# Reading a nanobody interface on YabP

The target is YabP, a bacterial sporulation protein. The binder, a nanobody, sits against a site made mostly of beta strands, with a little loop and helix at its margins.

Target sequence: MEEKVRVKRPHRLNMEDRKRIDFTGITDVVSFDPVKVVLESDYGHITIKGEGLHVNRLSVEKGELDLDGRVDSVCYSEAGMKNKQDSFMSRLLR

Starting nanobody: QVQLVESGGGLVQPGRSLRLSCAASGYISISGFRAWYRQAPGKQRELVASIIGGQPIDYADSVKGRFTISRDNGKNTVYLQMNSLKPEDTAVYYCNVLLGSYWGQGTQVTVSS

In silico complex, binder last:
């Protein structure tokens, strides 16, 4: 259970053989399907693309998420933490 | 903005069933994390069940085999089917779709003779 006022949660990522990827400091699972997972952290949104992605373990209290499946990319963005609609780079990437 | 509406609570006798609904309106993910929690007066809030996409992730030990969390395909609604209700299930039930950002009003479930 997260409190309303908190310090940024430390965030780590560990990946093994592109078959498993583990995260700490996750504050939400925004969307989930086997080829695309979007997570939230205090350090930005994390988009994972792959194939056969599924949840191996989740600890909401500890903010830990373990995924199994083939990992093709992991991309961080500031979209959830900044004025993404006003960002020149955000509009350019469309 | 996201609004969660919990519904389906009520006063029921032991052994009966209820189905709670967590309907979301506004901007919200239909495939992300959603969980049911409950809190009895004077007790700590506890996780009851959680789901990511269509995959149930966790159930509290006290509800395993009796409660089922599910998500309607294409709808922004998550359900908690509660069977074989017991007095100890009495609590306000809350739905949470975003960690630490929002709590709904809850829905009261009272199980008593």
């Amino acid at each position: 259970m997260e409190e309303k006022v908190r310090v940024k949660r430390p965030h780590r990522l560990n990946m093994e053989d592109r078959k498993r990827i583990d995260f700490t400091g996750i504050t939400d699972v925004v969307s989930f399907d086997p080829v695309k997972v979007v997570l939230e952290s205090d350090y930005g949104h994390i988009t994972i693309k792959g194939e056969g992605l599924h949840v191996n373990r989740l600890s909401v209290e500890k903010g830990e998420l373990d995924l199994d499946g083939r990992v093709d990319s992991v991309c961080y963005s500031e979209a959830g933490m900044k004025n993404k609609q006003d960002s020149f780079m955000s509009r350019l990437l469309r | 903005q996201v609004q969660l509406v919990e519904s389906g609570g009520g006063l029921v006798q032991p052994g009966r069933s209820l189905r709670l609904s967590c309907a979301a309106s506004g901007y919200i993910s239909i495939s992300g994390f959603r969980a049911w929690y409950r809190q009895a007066p004077g007790k700590q809030r506890e996780l009851v069940a959680s789901i990511i996409g269509g995959q149930p992730i966790d159930y509290a030990d006290s509800v395993k085999g009796r409660f089922t969390i599910s998500r309607d395909n294409g709808k922004n609604t998550v359900y908690l089917q509660m069977n074989s209700l017991k007095p100890e299930d009495t609590a306000v039930y809350y739905c949470n779709v975003l960690l630490g950002s929002y709590w709904g009003q809850g829905t009261q479930v009272t199980v008593s003779s």

All structures and binding effects here come from computed models of the complex, not from measurements. Residues are numbered sequentially along each chain, not by an antibody scheme. Every substitution is in the nanobody, and each variant is made from and compared with the best design so far.

## Variant 1

Q: What happens when CDR1 isoleucine 28 goes to valine and serine 31 to asparagine?

A: Predicted binding stays about the same, so the starting design is kept. Neither residue at 28 touches the target steadily. Ser31 hydrogen-bonds to the backbone of target Phe32, while Asn31 pairs with it backbone to backbone and rests against it, apparently an even trade.

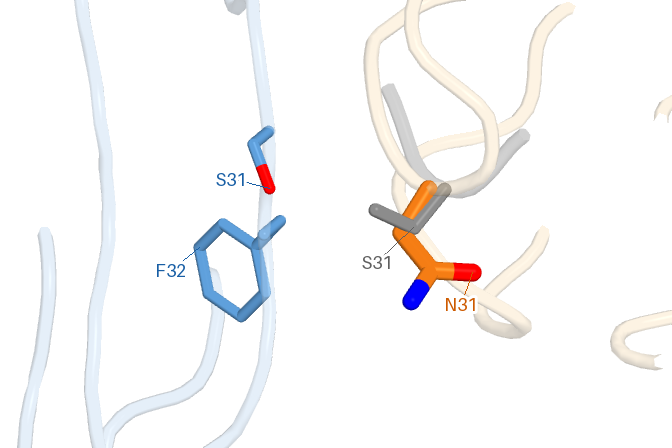
Serine 31 to asparagine near target Ser31 and Phe32, with the old side chain gray, the new one orange and the target blue. In every panel, a dashed line is a polar contact in that particular model; the text follows the consensus of the predictions, so the two can differ.

## Variant 2

Q: How do phenylalanine 33 to leucine (CDR1) and glycine 53 to glutamine (CDR2) fare?

A: They are predicted to diminish binding sharply, and the model finds no reliable placement. Nanobody Phe33 normally pairs with the backbone of target Val29 and lies against Val29, Leu58 and Val60. Leucine may cover this hydrophobic patch less well, or glutamine may crowd target Phe32, which Gly53 only grazes.

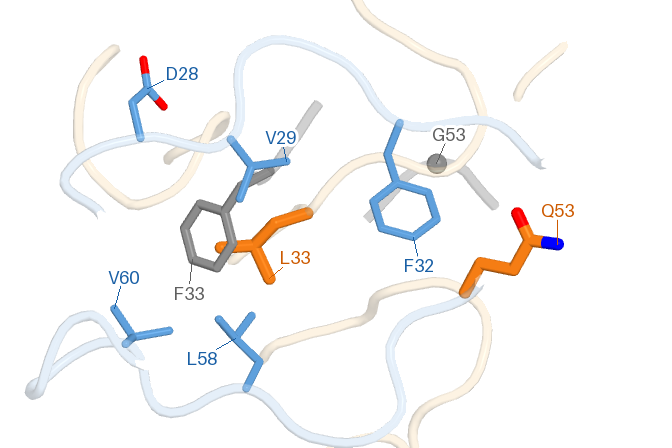
Phenylalanine 33 to leucine and glycine 53 to glutamine, with target Val29, Phe32, Leu58 and Val60.

## Variant 3

Q: What about serine 31 to arginine, phenylalanine 33 to threonine, glycine 53 to alanine and glutamine 55 to methionine?

A: Predicted binding falls steeply, with no dependable pose. Threonine is much smaller than the ring it replaces, and methionine cannot reproduce a glutamine side-chain bond to the backbone of target Val55. Any of the four substitutions could contribute.

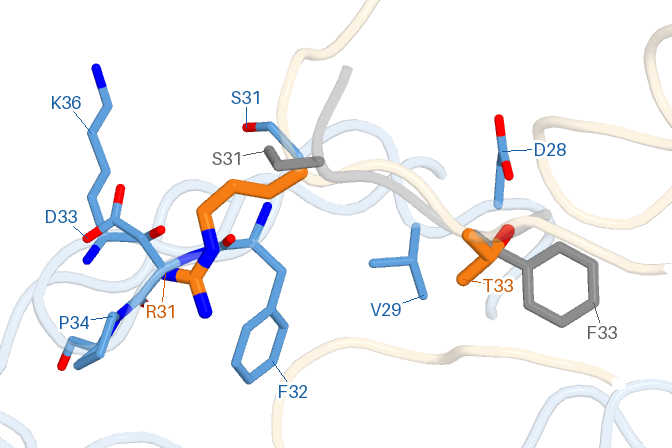
Phenylalanine 33 to threonine and serine 31 to arginine, laid onto the earlier pose near target Val29, Phe32 and Asp33.

## Variant 4

Q: What follows from serine 31 to alanine and phenylalanine 33 to valine, plus CDR3 valine 97 to phenylalanine and leucine 99 to valine?

A: The set is predicted to diminish binding greatly, leaving the pose uncertain. It removes the hydroxyl near target Phe32, shrinks two packing side chains, including Leu99 against target Thr27, and adds bulk near target Asp28. These effects cannot be separated.

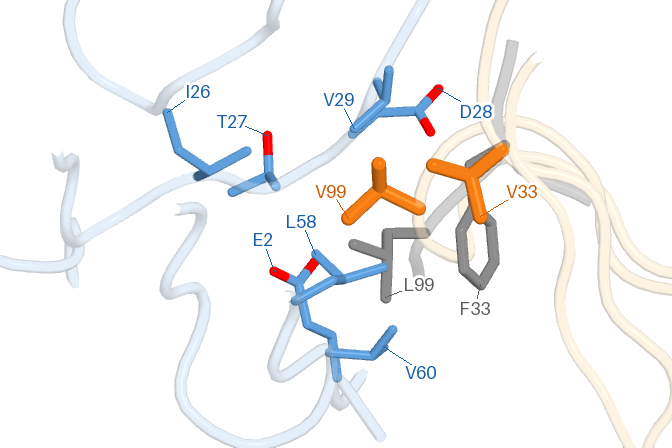
Leucine 99 to valine and phenylalanine 33 to valine, laid onto the earlier pose near target Thr27, Val29, Leu58 and Val60.

## Variant 5

Q: What do phenylalanine 33 to tryptophan and CDR2 isoleucine 52 to tryptophan do?

A: A large drop in binding is predicted, and no convincing complex forms. Ile52 sits against target Val29, Phe32 and Val55, sharing Val29 with nanobody Phe33. Two bulky indole rings may not fit so close together.

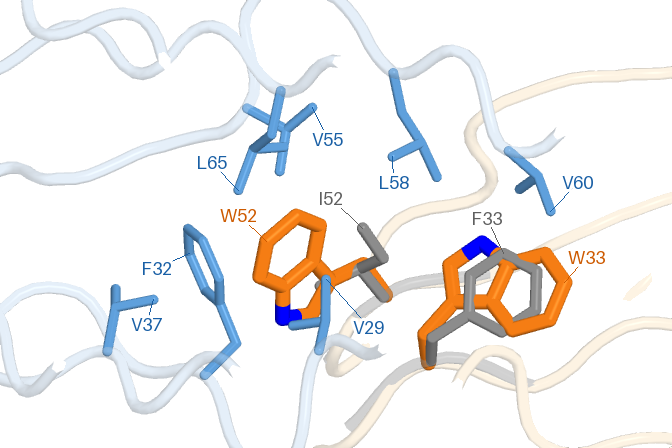
Isoleucine 52 and phenylalanine 33 to tryptophan, laid onto the earlier pose near target Val29, Phe32, Val55 and Leu58.

## Variant 6

Q: How does CDR1 respond to serine 29 to aspartate and glycine 32 to methionine?

A: Binding is predicted to diminish severely, with no settled pose. Ser29 hydrogen-bonds to the backbone of target Val30, and Gly32 skims target residues 29 to 31. A charge or a long side chain could disturb this close approach.

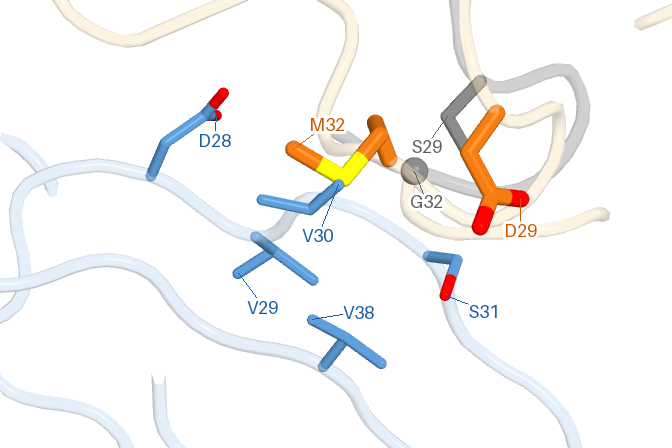
Serine 29 to aspartate and glycine 32 to methionine, laid onto the earlier pose near target Asp28, Val29, Val30 and Ser31.

## Variant 7

Q: What comes of phenylalanine 33 to valine with glutamine 55 to alanine?

A: This pair is predicted to diminish binding heavily, and placement becomes unreliable. Valine offers the hydrophobic patch less surface, while alanine has no amide for the backbone of target Val55. Either loss could matter.

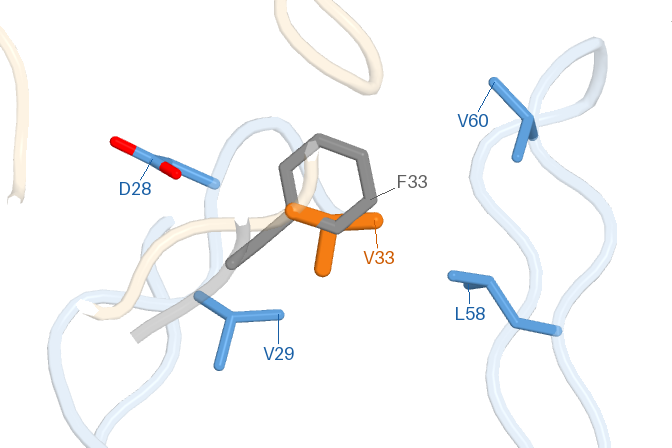
Phenylalanine 33 to valine, with target Asp28, Val29, Leu58 and Val60.

## Variant 8

Q: What is the effect of isoleucine 28 to valine with CDR3 leucine 98 to glycine?

A: The variant is predicted to boost binding and becomes the best design so far. Val28 still has no steady contact. Leu98 leaned on target Asp28, whereas Gly98 hydrogen-bonds to it through its backbone. The pose shifts, and Leu99 now also reaches target Ile26 and Leu58. Removing a greasy side chain beside an acid plausibly lets the loop settle closer.

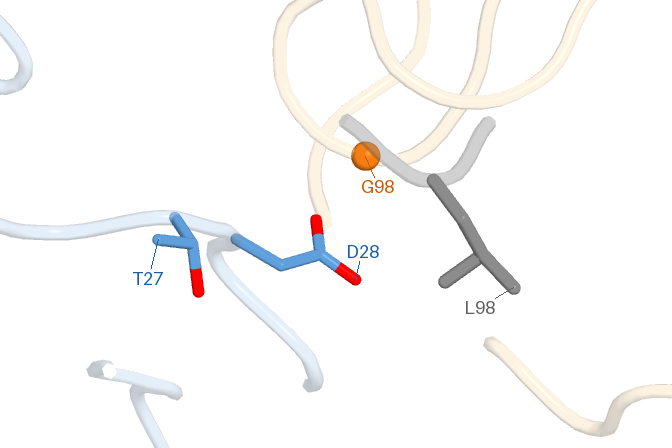
Leucine 98 to glycine, with target Thr27 and Asp28.

## Variant 9

Q: How do isoleucine 30 to threonine, serine 31 to asparagine, aspartate 58 to glutamate (CDR2) and serine 101 to lysine (CDR3) perform?

A: Together they boost predicted binding, and all four are carried forward. Ser101 hardly met target Thr27, but Lys101 forms a salt bridge with target Glu40. Thr30 touches the target only lightly, Asn31 gives up serine's hydrogen bond to target Phe32, and Glu58 has no steady contact. The charge pair is the likeliest contributor, though it is not tested alone.

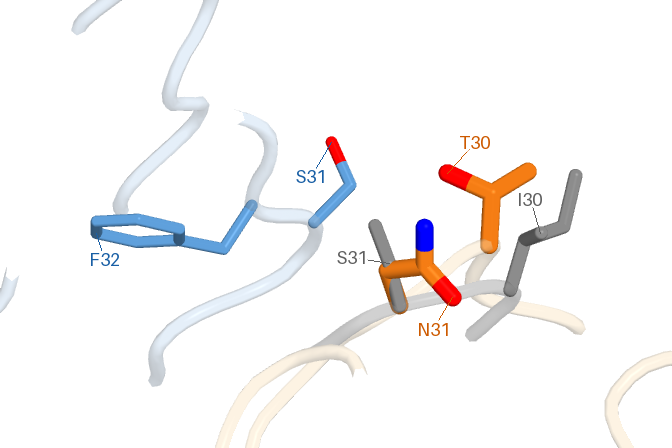
Serine 31 to asparagine and isoleucine 30 to threonine, with target Ser31 and Phe32.

## Variant 10

Q: What results from threonine 30 to serine and lysine 101 to serine?

A: These are predicted to diminish binding, so variant 9 stands. The Glu40 salt bridge disappears, and position 30 loses its faint contacts. Asn31 gains a hydrogen bond to the backbone of target Phe32, apparently too little to compensate.

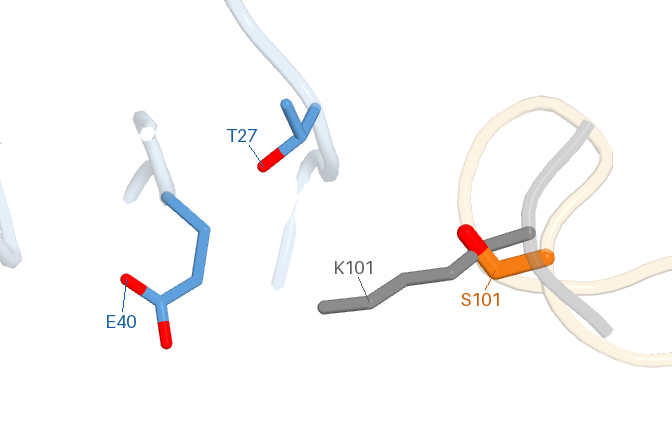
Lysine 101 to serine, with target Thr27 and Glu40.

## Variant 11

Q: What about tyrosine 27 to valine, serine 29 to tyrosine, phenylalanine 33 to glutamate and glycine 100 to tyrosine?

A: Predicted binding drops drastically, without a trustworthy pose. Glutamate puts a charge on the hydrophobic patch, a plausible cause. However, the variant also removes a ring near target Asp28 and adds rings near target Val30 and Val60.

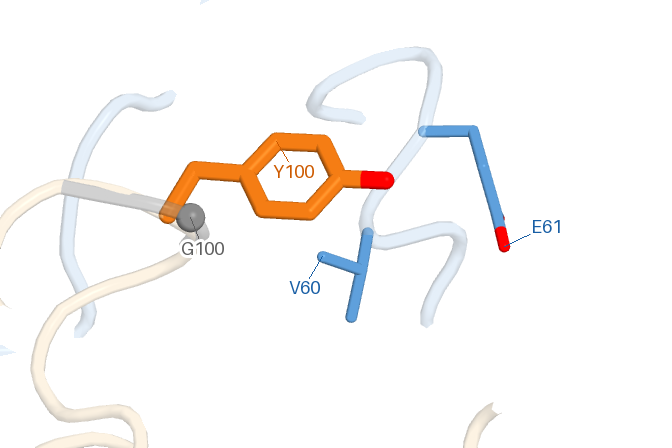
Glycine 100 to tyrosine, laid onto the earlier pose near target Val60 and Glu61.

## Variant 12

Q: How do glycine 32 to aspartate and glycine 98 to asparagine turn out?

A: They are predicted to diminish binding greatly, and the model cannot place the nanobody with confidence. Both glycines lightly touch the target stretch from Thr27 to Ser31. Side chains here may lack room or restrict the shapes of the loops.

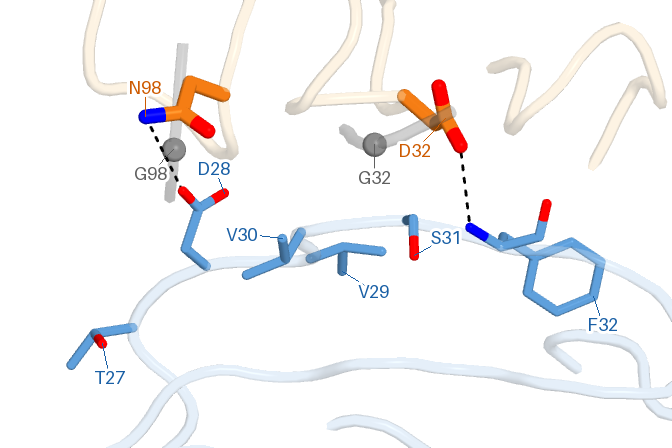
Glycine 32 to aspartate and glycine 98 to asparagine, with target Thr27 through Phe32.

## Variant 13

Q: What happens with isoleucine 52 to valine and lysine 101 to serine?

A: The prediction is for sharply diminished binding. Val52 keeps its contact with target Phe32 but loses Val29 and Val55, and the Glu40 salt bridge goes too. The two losses may compound, but their shares are unknown.

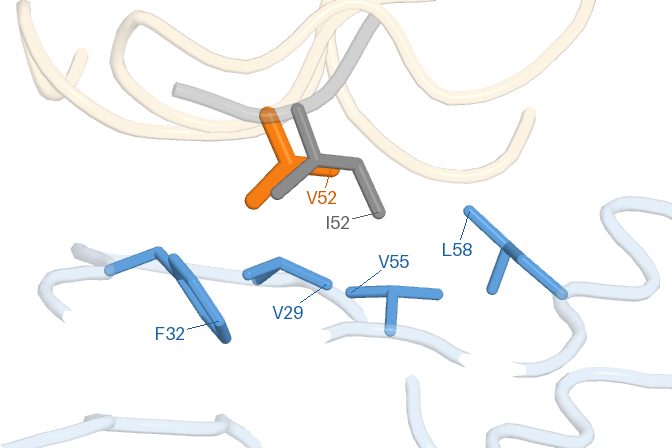
Isoleucine 52 to valine, with target Val29, Phe32, Val55 and Leu58.

## Variant 14

Q: What do serine 29 to tyrosine and leucine 99 to tyrosine bring?

A: They diminish predicted binding and are not kept. Tyr29 trades the backbone bond at target Val30 for a bond to Glu40. Tyr99 loses target Leu58 but reaches Gly63, Leu65 and the Glu64 backbone, and Lys101 gains a salt bridge with target Asp28. Meanwhile, nanobody Phe33 loses its backbone pairing with Val29, and Ile52 leaves target Val55. The new contacts seem to come at the expense of the central fit.

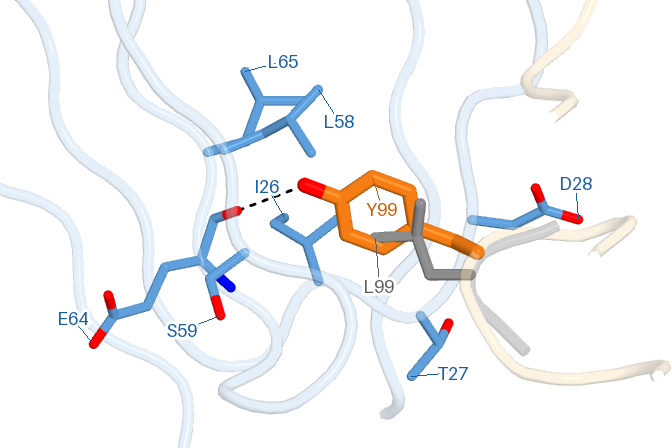
Leucine 99 to tyrosine, with target Ile26, Thr27, Leu58, Glu64 and Leu65.

## Variant 15

Q: How does CDR2 respond to isoleucine 52 to valine and proline 56 to valine?

A: A boost in binding is predicted, making this the best design so far. Val52 gives up target Val29 but holds Phe32 and Val55. Asn31 gains contact with target Ser31 and a bond to the Phe32 backbone, while Gln55 settles against target Val55. Position 56 has no steady contact before or after, so replacing proline may act through loop shape. Given variant 13, Val52 appears to depend on its context.

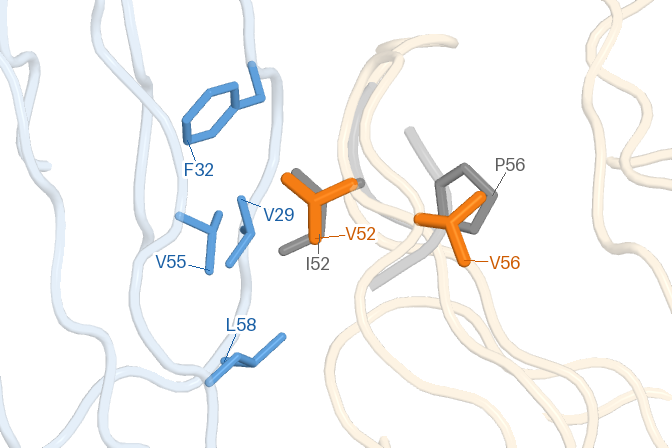
Isoleucine 52 to valine and proline 56 to valine, with target Val29, Phe32, Val55 and Leu58.

## Variant 16

Q: What follows from asparagine 31 to tyrosine, glycine 32 to aspartate, isoleucine 57 to threonine and lysine 101 to serine?

A: The combination is predicted to diminish binding severely, leaving no clear pose. It adds bulk and charge beside target Ser31 and Phe32, puts a polar group against target Val55, and removes the partner of Glu40. No single cause can be picked out.

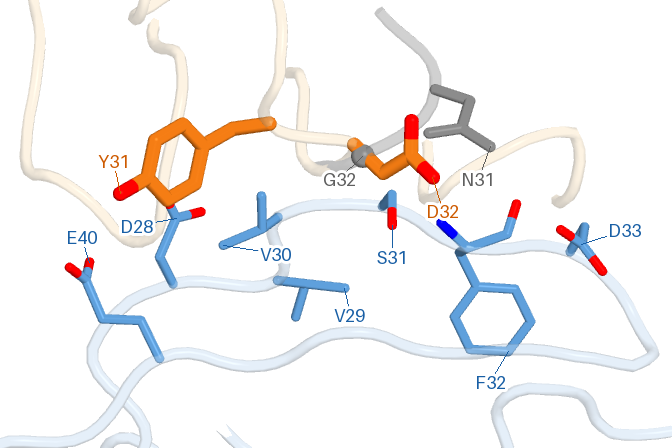
Asparagine 31 to tyrosine and glycine 32 to aspartate, laid onto the earlier pose near target Val30, Ser31, Phe32 and Asp33.

## What YabP wants from a binder

Variant 15, which builds on variants 8 and 9, is the best overall. Its modelled interface is confident, and it is predicted to bind far better than the starting design.

Final nanobody: QVQLVESGGGLVQPGRSLRLSCAASGYVSTNGFRAWYRQAPGKQRELVASIVGGQVIEYADSVKGRFTISRDNGKNTVYLQMNSLKPEDTAVYYCNVGLGKYWGQGTQVTVSS

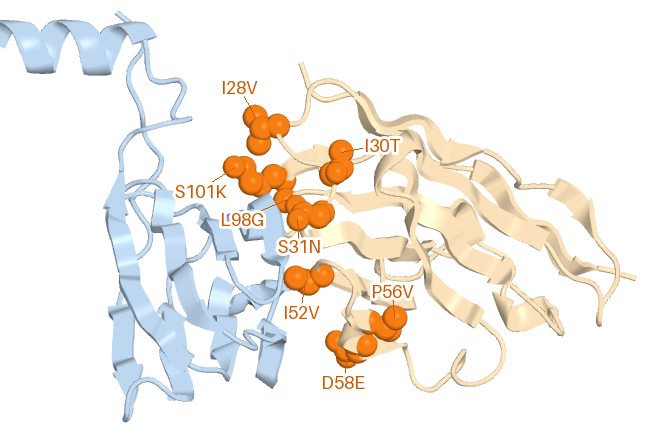
The final complex, with the target pale blue, the nanobody pale orange and side chains that differ from the start as orange spheres.

The predictions favor a CDR1 that follows the target's backbone, with Ser29 bonding to Val30, Asn31 to Phe32 and Phe33 to Val29. Around it, they favor moderately sized hydrophobic side chains: nanobody Phe33 and Leu99 on target Leu58 and Val60, and nanobody Val52 and Ile57 on target Val55. Polar partners complete the site, with Tyr27 at target Asp28, Gln55 at the Val55 backbone and a positive Lys101 at Glu40.

They also favor glycine at nanobody positions 32 and 98. They disfavor replacing Phe33, dropping the charge at 101, or putting large rings at 29, 52 or 99, although each of these changes appears only alongside other substitutions.